The binder, a nanobody, covers a surface on its target where a helix lies beside neighbouring strands. The helix offers an exposed tryptophan and an arginine, the strands a greasy patch and backbone groups that can pair with another chain. The target is an SPFH domain-containing protein from Reichenbachiella sp., possibly just one domain of it. No binder described here was made or assayed; the structures and the effects on binding are all computed.

Target sequence: MQRITIQEGTIGLVFRNGEFSRTISEGTYWIFPFETVVQFEKDNRVGAHPVSDAWVQKRIQAVHQSLLSK

Starting nanobody: QVQLQESGGGLVQAGGSLRLSCAASGHTFSIDEIGWFRQAPGKEREFVGAIEWIGGGTSYADSVKDRFTISRDNAKNTVYLEMNNLKPEDTAVYYCAALVLIRISPGYVTLKLYWGQGTQVTVSS

In silico complex, binder last:
């Protein structure tokens, strides 16, 4: 288990055994070793527009898959 | 931190060509991918294409496929967007963006997106 802190103005996406599990907002959380967290910081200008979100989401999935295969 | 500076925009006739540059500085070793986007007045920002920082794999929006080429000069930390056979509908402010990956601990990563200030491309008929 590891303790992580999601900062105000950011969100964390938690994946469990290769599948999206939940979104976490600011706060401190305990994360299991089989969970993966991808955080977006405030300086990421992920707009509400689907095109720019889709690009970032595609890279999130690729990064998540890379972590699973290790 | 990563800073991006676009250059190479301007006015060009339809059917012409233009090469944009995106110079990256700062912690460039953390860059995962560089993307190109464009935004025409009154429209939403549109994905144009991207290049992986390591490996150089490219992808493109269907609207620009076979006309635009993205490449990277590793020695200069610069990504290029070569635009050929330009059309009036390609008129927009073009932005480059860096997707930075920061690994905090095993299984915990942060993605951060840095934007350049944009360069204007105008294609006249």
């Amino acid at each position: 288990m590891q303790r992580i802190t999601i900062q105000e103005g950011t969100i964390g996406l938690v994946f469990r055994n290769g599948e999206f599990s939940r979104t976490i907002s600011e706060g401190t959380y305990w994360i299991f070793p089989f969970e993966t967290v991808v955080q977006f910081e405030k300086d990421n200008r992920v707009g509400a527009h689907p095109v720019s979100d889709a690009w970032v989401q595609k890279r999130i999935q690729a990064v998540h898959q890379s972590l699973l295969s290790k | 931190q990563v800073q991006l500076q676009e250059s190479g925009g301007g006015l060009v006739q339809a059917g012409g060509s233009l090469r944009l540059s995106c110079a990256a500085s700062g912690h460039t070793f953390s860059i995962d991918e560089i993307g190109w986007f464009r935004q025409a007045p009154g429209k939403e920002r549109e994905f144009v294409g991207a290049i992986e920082w390591i490996g150089g794999g490219t992808s493109y929006a269907d609207s620009v496929k076979d006309r635009f080429t993205i490449s990277r000069d590793n020695a200069k930390n610069t990504v290029y967007l070569e635009m050929n056979n330009l059309k009036p509908e390609d008129t927009a402010v073009y932005y480059c963006a860096a997707l930075v990956l920061i690994r905090i601990s095993p299984g915990y990563v942060t993605l951060k997106l840095y934007w350049g200030q944009g360069t204007q491309v105008t294609v006249s008929s």

Residues are counted sequentially along each chain, not by an antibody scheme. In the starting model, the binder's CDR1 residues Asp32 and Glu33 form salt bridges with target Arg59, as does Glu52 in CDR2. Binder Phe37, Phe47, Ala50, Leu99 and Leu113 surround target Trp55. CDR3 does the rest: Gly107, Val109 and Leu111 pair through their backbones with target strand residues Val37 and Gln39, Tyr108 lies over target Ile4 and Val37, and Ser105 and Pro106 hydrogen-bond to target Gln2. This design was the first current lead.

Trial 1 combined D32V in CDR1 with S105E in CDR3. The pair is expected to be a weaker binder, so the starting design stayed the current lead. Asp32 had paired with target Arg59, and Ser105 had hydrogen-bonded to target Gln2. The variant's placement was not modelled reliably, so its new contacts are unknown. Valine has no charge to offer an arginine, which may account for part of the loss.

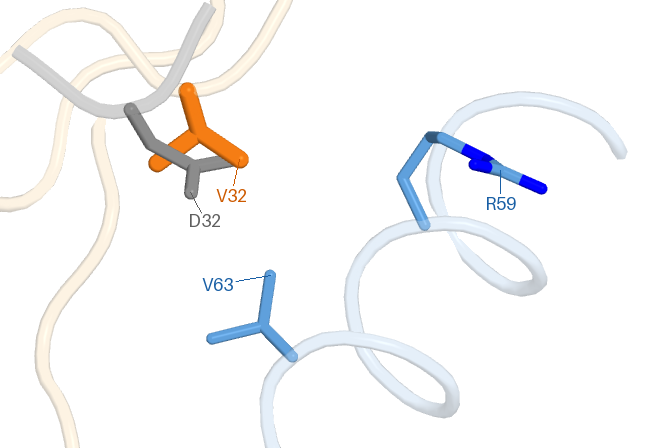
The D32V swap near target Arg59 and Val63, with the old side chain in gray, the new one in orange and the target's residues in blue. Throughout, dashed lines are the polar contacts of just the one model drawn; some don't hold up in repeat predictions, and the text doesn't count them.

Trial 2 brought Y108R and T110I, both in CDR3. It scored below the current lead, which was kept. Tyr108 had rested on target Ile4, Val37 and Gln39 and hydrogen-bonded to Gln39 and to the backbone of Thr5; Thr110 had also touched Gln39. No dependable model showed what replaced these contacts. A likely factor is arginine's charge, set against a largely greasy patch.

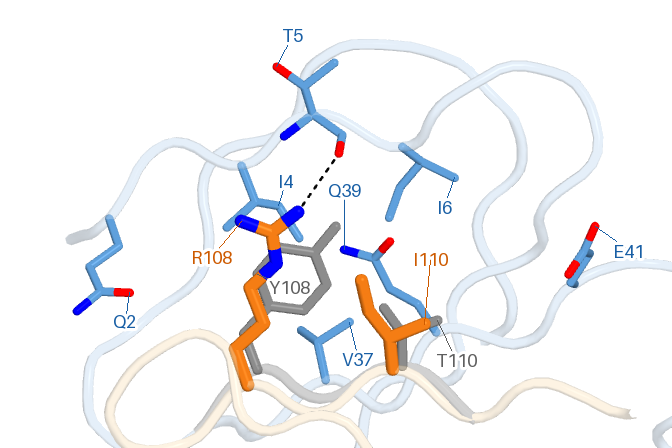
Y108R and T110I beside target residues Gln2, Ile4, Thr5, Ile6, Val37, Gln39 and Glu41.

Trial 3 joined S105T to L111M. The predicted effect is negative, and the lead was unchanged. Leu111 had sat against target Val38 and Ile60 while its backbone paired with Gln39; Ser105 had held Gln2. Both swaps are conservative, and without a trustworthy pose the contacts don't explain the drop.

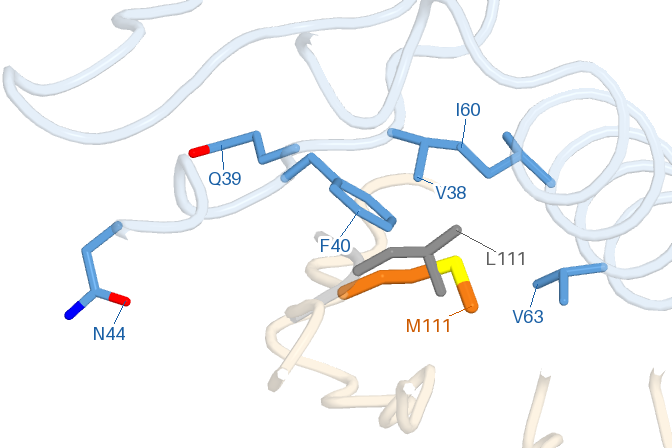
L111M among target residues Val38, Gln39, Phe40, Asn44, Ile60 and Val63.

In trial 4, I34L in CDR1 accompanied S105Y. This pair also underperformed in silico, leaving the starting design in front. Ile34 had made only slight contact with target Trp55, whereas Ser105 had its hydrogen bond to Gln2. Tyrosine is much larger than serine and may not have fitted there, though the variant's position was too uncertain to check.

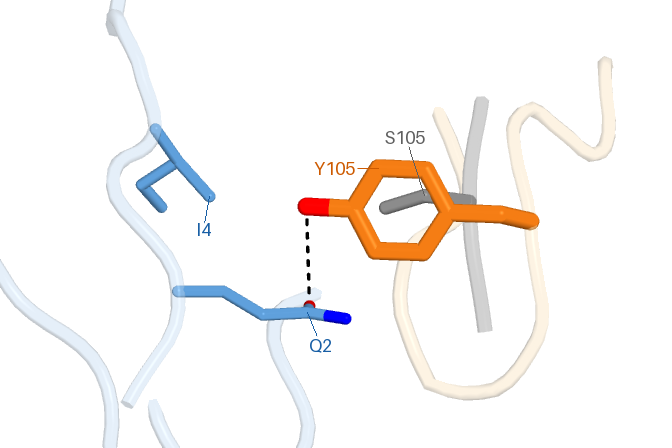
S105Y next to target Gln2 and Ile4.

Trial 5 put L111N and L113T into CDR3 together. The swaps are predicted to diminish binding by a large margin, and they were not carried forward. Leu111 had covered target Val38 and Ile60, and Leu113 had leaned on Trp55. Two greasy side chains gave way to polar ones, which probably weakened the apolar contact, although the variant's own pose was unresolved.

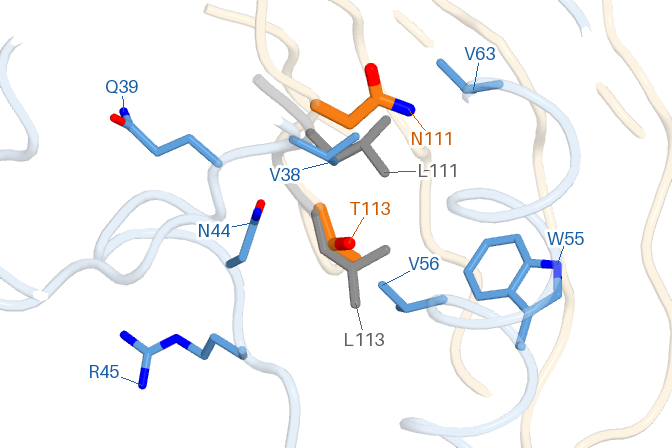
L111N and L113T, laid onto the earlier design's pose, near target Val38, Gln39, Asn44, Arg45, Trp55, Val56 and Val63.

Trial 6 paired S105G with K112R. It ranked as a weaker predicted binder than the current lead, which stood. Glycine has no side chain with which to replace Ser105's hydrogen bond to target Gln2, a plausible source of the loss. Lys112 had only brushed target Glu41, and arginine keeps its positive charge. With no firm pose, the two effects could not be separated.

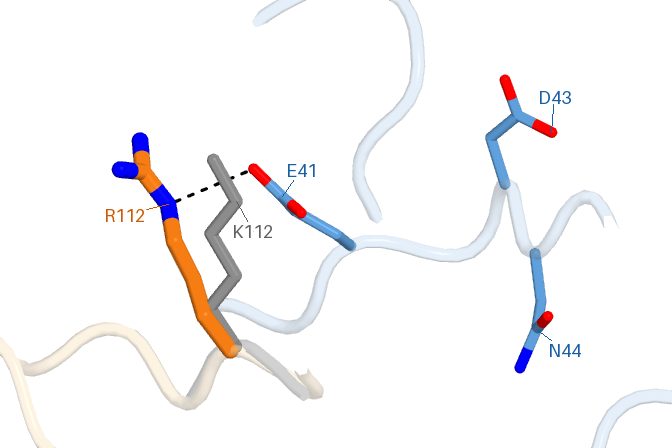
K112R near target Glu41, Asp43 and Asn44.

Trial 7 introduced R103Y and V109A in CDR3. The pair outperformed the starting design in silico and became the current lead. Arg103 had made no lasting contact with the target; Tyr103 hydrogen-bonded to target Ser66 and lay against Leu67 and Lys70. Ala109 kept the backbone pairing with Val37 and Gln39 and the contact with Leu67, but gave up Val38. The new tyrosine contacts probably helped, though the trial does not isolate either swap.

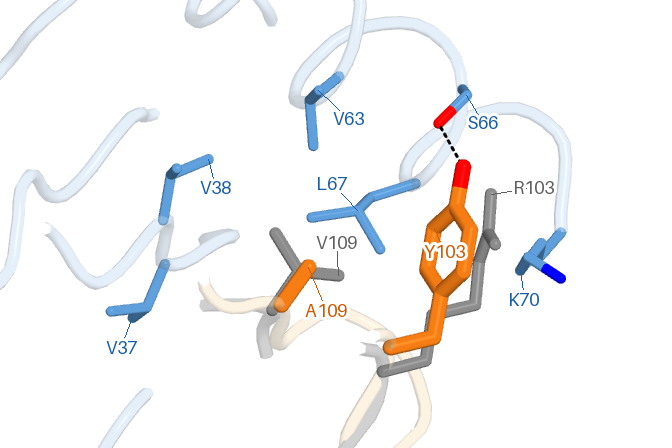
R103Y and V109A with target residues Val37, Val38, Val63, Ser66, Leu67 and Lys70.

Trial 8 tested Y108M with K112R on this new lead. The predicted effect was about neutral, and the lead was retained. Met108 kept the contacts with target Ile4 and Val37 and touched Gln39, but lost Tyr108's hydrogen bonds to Gln39 and to the backbone of Thr5. Arg112 preserved the salt bridge with Glu41. Greasy contact at 108 and positive charge at 112 may have been enough to hold the balance.

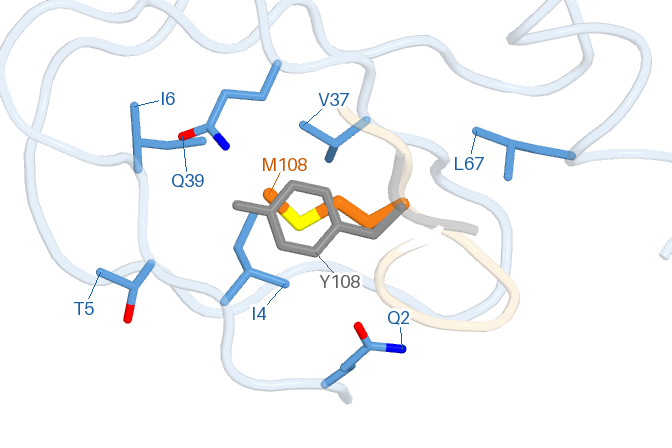
Y108M over target Gln2, Ile4, Thr5, Ile6, Val37, Gln39 and Leu67.

Trial 9 carried A109L and L111I. Together they are expected to make a weaker binder, so neither was adopted. Leu109 gained contact with target Val38 and Val63 and kept its backbone pairing, while Ile111 traded Arg59 for Val38. Meanwhile, the binder's Tyr103 lost its hydrogen bond to Ser66 and its contact with Lys70. The larger side chain at 109 may have disturbed that tyrosine, so extra greasy contact did not translate into a better prediction.

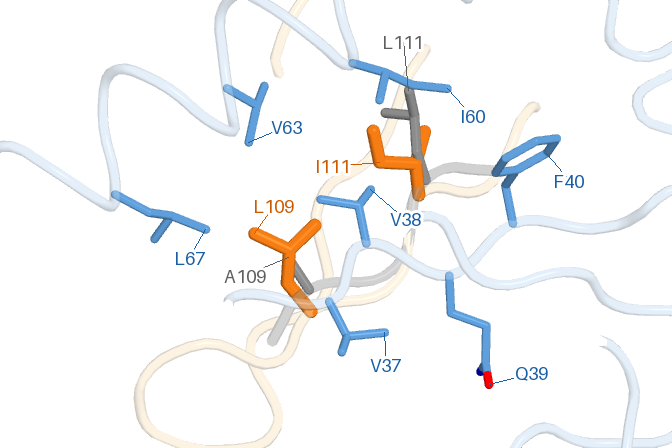
A109L and L111I around target Val37, Val38, Gln39, Phe40, Ile60, Val63 and Leu67.

Trial 10 combined Y103L and L113Y. It scored below the current lead, which was left in place. Leu103 held no stable contact where Tyr103 had reached Ser66, Leu67 and Lys70. Tyr113 left target Phe40 and Trp55 for Val46, the binder shifted, and Phe37 and Phe47 came away from Trp55. Leucine cannot make tyrosine's side-chain hydrogen bond, but the shift may have mattered as much.

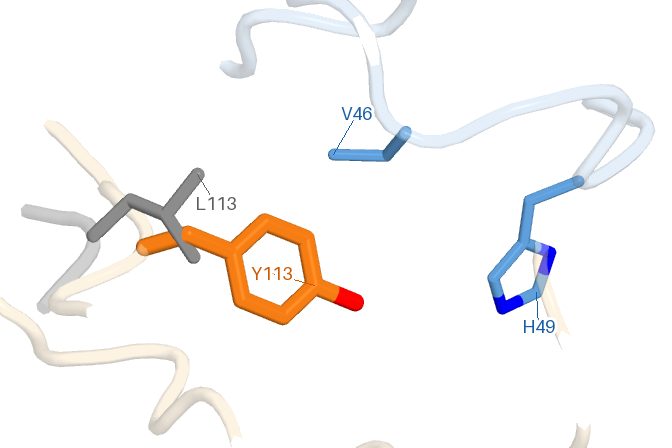
L113Y beside target Val46 and His49, with the old binder laid onto the new pose.

Trial 11 set G35W in CDR1 alongside Y103D. The pair is predicted to diminish binding, and the lead did not change. Trp35 gained contact with target Val56, Arg59 and Ile60, but the pose moved, and Glu33 and Phe37 lost their contacts with Trp55. Asp103 found no steady partner. Replacing glycine with so large a residue may have forced the shift.

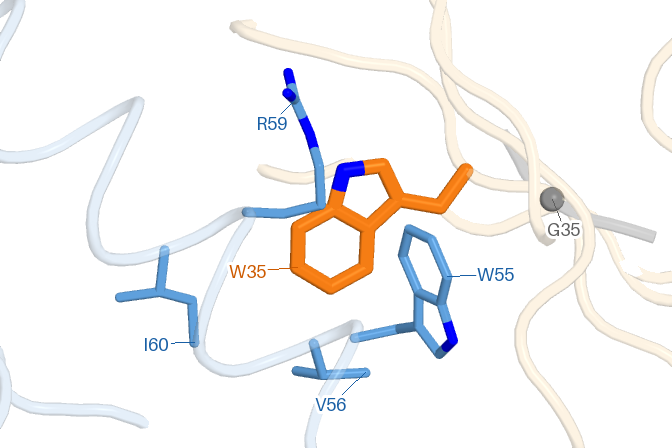
G35W close to target Trp55, Val56, Arg59 and Ile60.

Trial 12 tried G35Y with Y103H. It fell far below the current lead in silico and was set aside. Tyr35 touched target Trp55, yet the binder again shifted and Glu33 and Phe37 lost their hold on that same tryptophan. His103 kept Leu67 but not Ser66 or Lys70. Bulk at 35 is again a reasonable suspect, with the change at 103 a possible contributor.

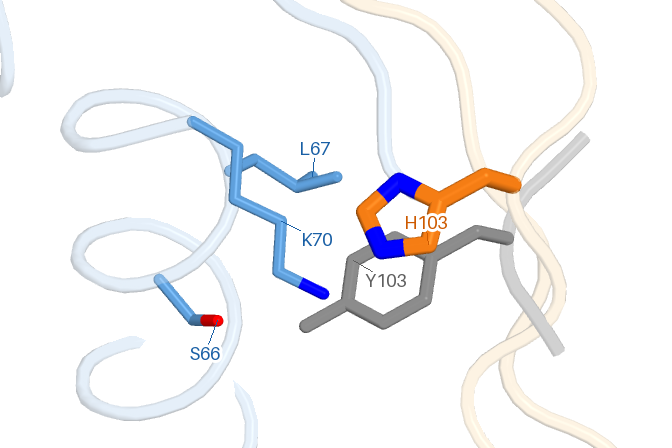
Y103H near target Ser66, Leu67 and Lys70.

Trial 13 made A50P in CDR2 and T110S in CDR3. The pair is predicted to boost binding and became the current lead. Pro50 still rested on target Trp55, while Ser110 touched Gln39 more lightly than Thr110 had. Ala97 also lost its contact with Trp55. Nothing in these contacts explains the gain.

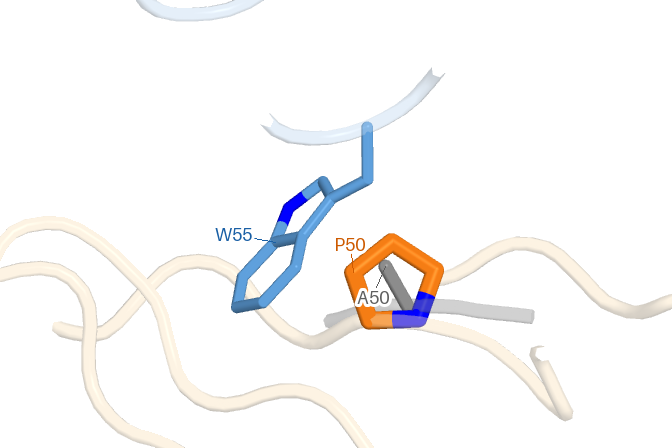
A50P against target Trp55.

Trial 14 placed L101E and G107L in CDR3. The predicted effect is negative, so the lead was preserved. Glu101 formed a salt bridge with target Arg59 and stayed against Val63; Leu107 kept its backbone bond to Val37 and reached Pro33. However, Pro106 lost its backbone hydrogen bond to Gln2. Leucine's bulk beside it may have been responsible, but the swap at 101 was not tested separately.

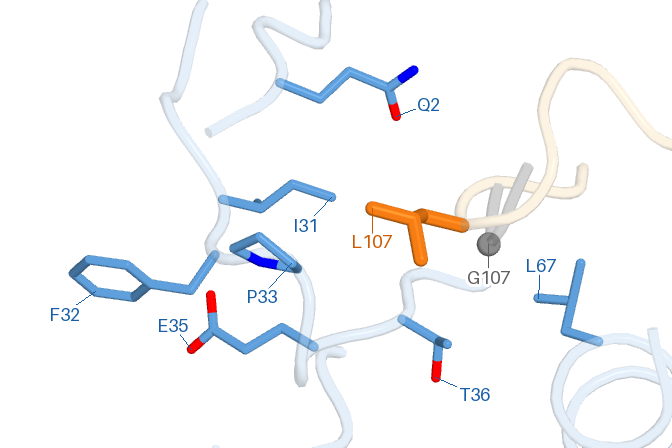
G107L near target Gln2, Ile31, Phe32, Pro33, Glu35, Thr36 and Leu67.

Trial 15 contained I34V and Y108F. It is expected to be a stronger binder than the current lead, which it replaced. Val34 kept the same slight contact with target Trp55. Phe108 stayed on Ile4, Ile6 and Val37 but lost tyrosine's hydrogen bonds to Gln39 and the Thr5 backbone. Ser110 now bonded to Gln39. An apolar aromatic ring probably suits this greasy patch, though I34V may also have contributed.

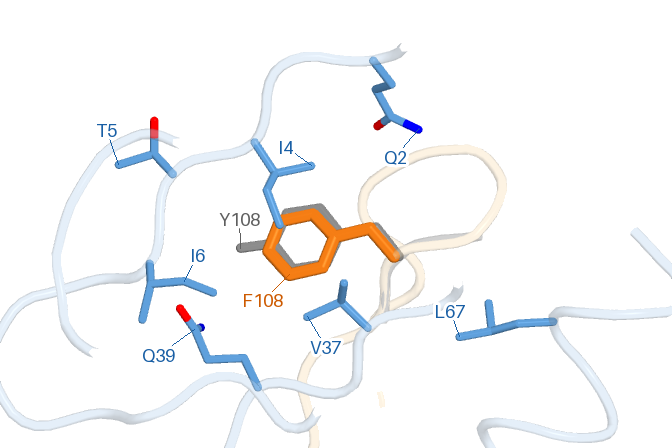
Y108F over target Gln2, Ile4, Thr5, Ile6, Val37, Gln39 and Leu67.

Trial 16 united G107L with F108R. The prediction was far worse, and the current lead was retained. Arg108 still touched target Ile4 and Val37 and hydrogen-bonded to Gln39, but it lost Ile6, and both Ser105 and Pro106 let go of Gln2. As with the earlier arginine at 108, charge probably sits poorly on this patch; Leu107 may have added to the damage.

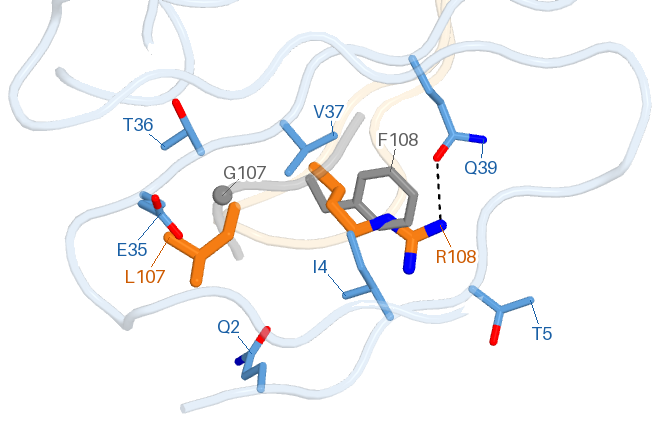
G107L and F108R near target Gln2, Ile4, Thr5, Glu35, Thr36, Val37 and Gln39.

The best design overall was therefore the one from trial 15, carrying I34V, A50P, R103Y, Y108F, V109A and T110S. It is predicted to be a far stronger binder than the starting design.

Best design: QVQLQESGGGLVQAGGSLRLSCAASGHTFSIDEVGWFRQAPGKEREFVGPIEWIGGGTSYADSVKDRFTISRDNAKNTVYLEMNNLKPEDTAVYYCAALVLIYISPGFASLKLYWGQGTQVTVSS

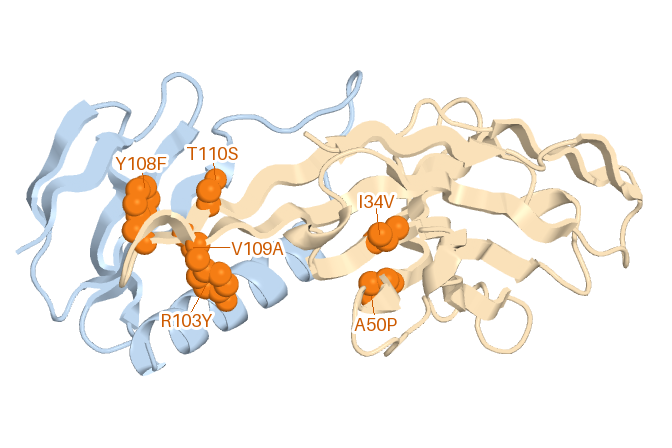
The whole final complex, with the target in pale blue, the binder in pale orange and the side chains that differ from the start as orange spheres.

For this target, the predictions favor a CDR3 whose backbone pairs with target Val37 and Gln39, and a greasy side chain at 108 over Ile4 and Val37. Phenylalanine was in the best design and methionine held level in its pair, while both arginine trials fell. Tyrosine at 103 is the preferred choice for reaching Ser66, Leu67 and Lys70; leucine, aspartate and histidine all appeared in losing pairs. Small residues look safest at 35, 107 and 109, where every larger replacement came with a loss, though always alongside another swap.

Around target Trp55, the best model keeps Phe37, Phe47, Leu99 and Leu113, with proline at 50. Leucine also remains the choice at 111, since none of its replacements came out ahead. Acidic Asp32 and Glu33 suit target Arg59, and a positive residue at 112 suits Glu41. Serine at 105 is worth keeping for Gln2: glutamate, threonine, tyrosine and glycine all lost in combination, so the warning is consistent but not isolated. Above all, the predictions advise against charge on the greasy patch, and against trading established contacts for new ones elsewhere.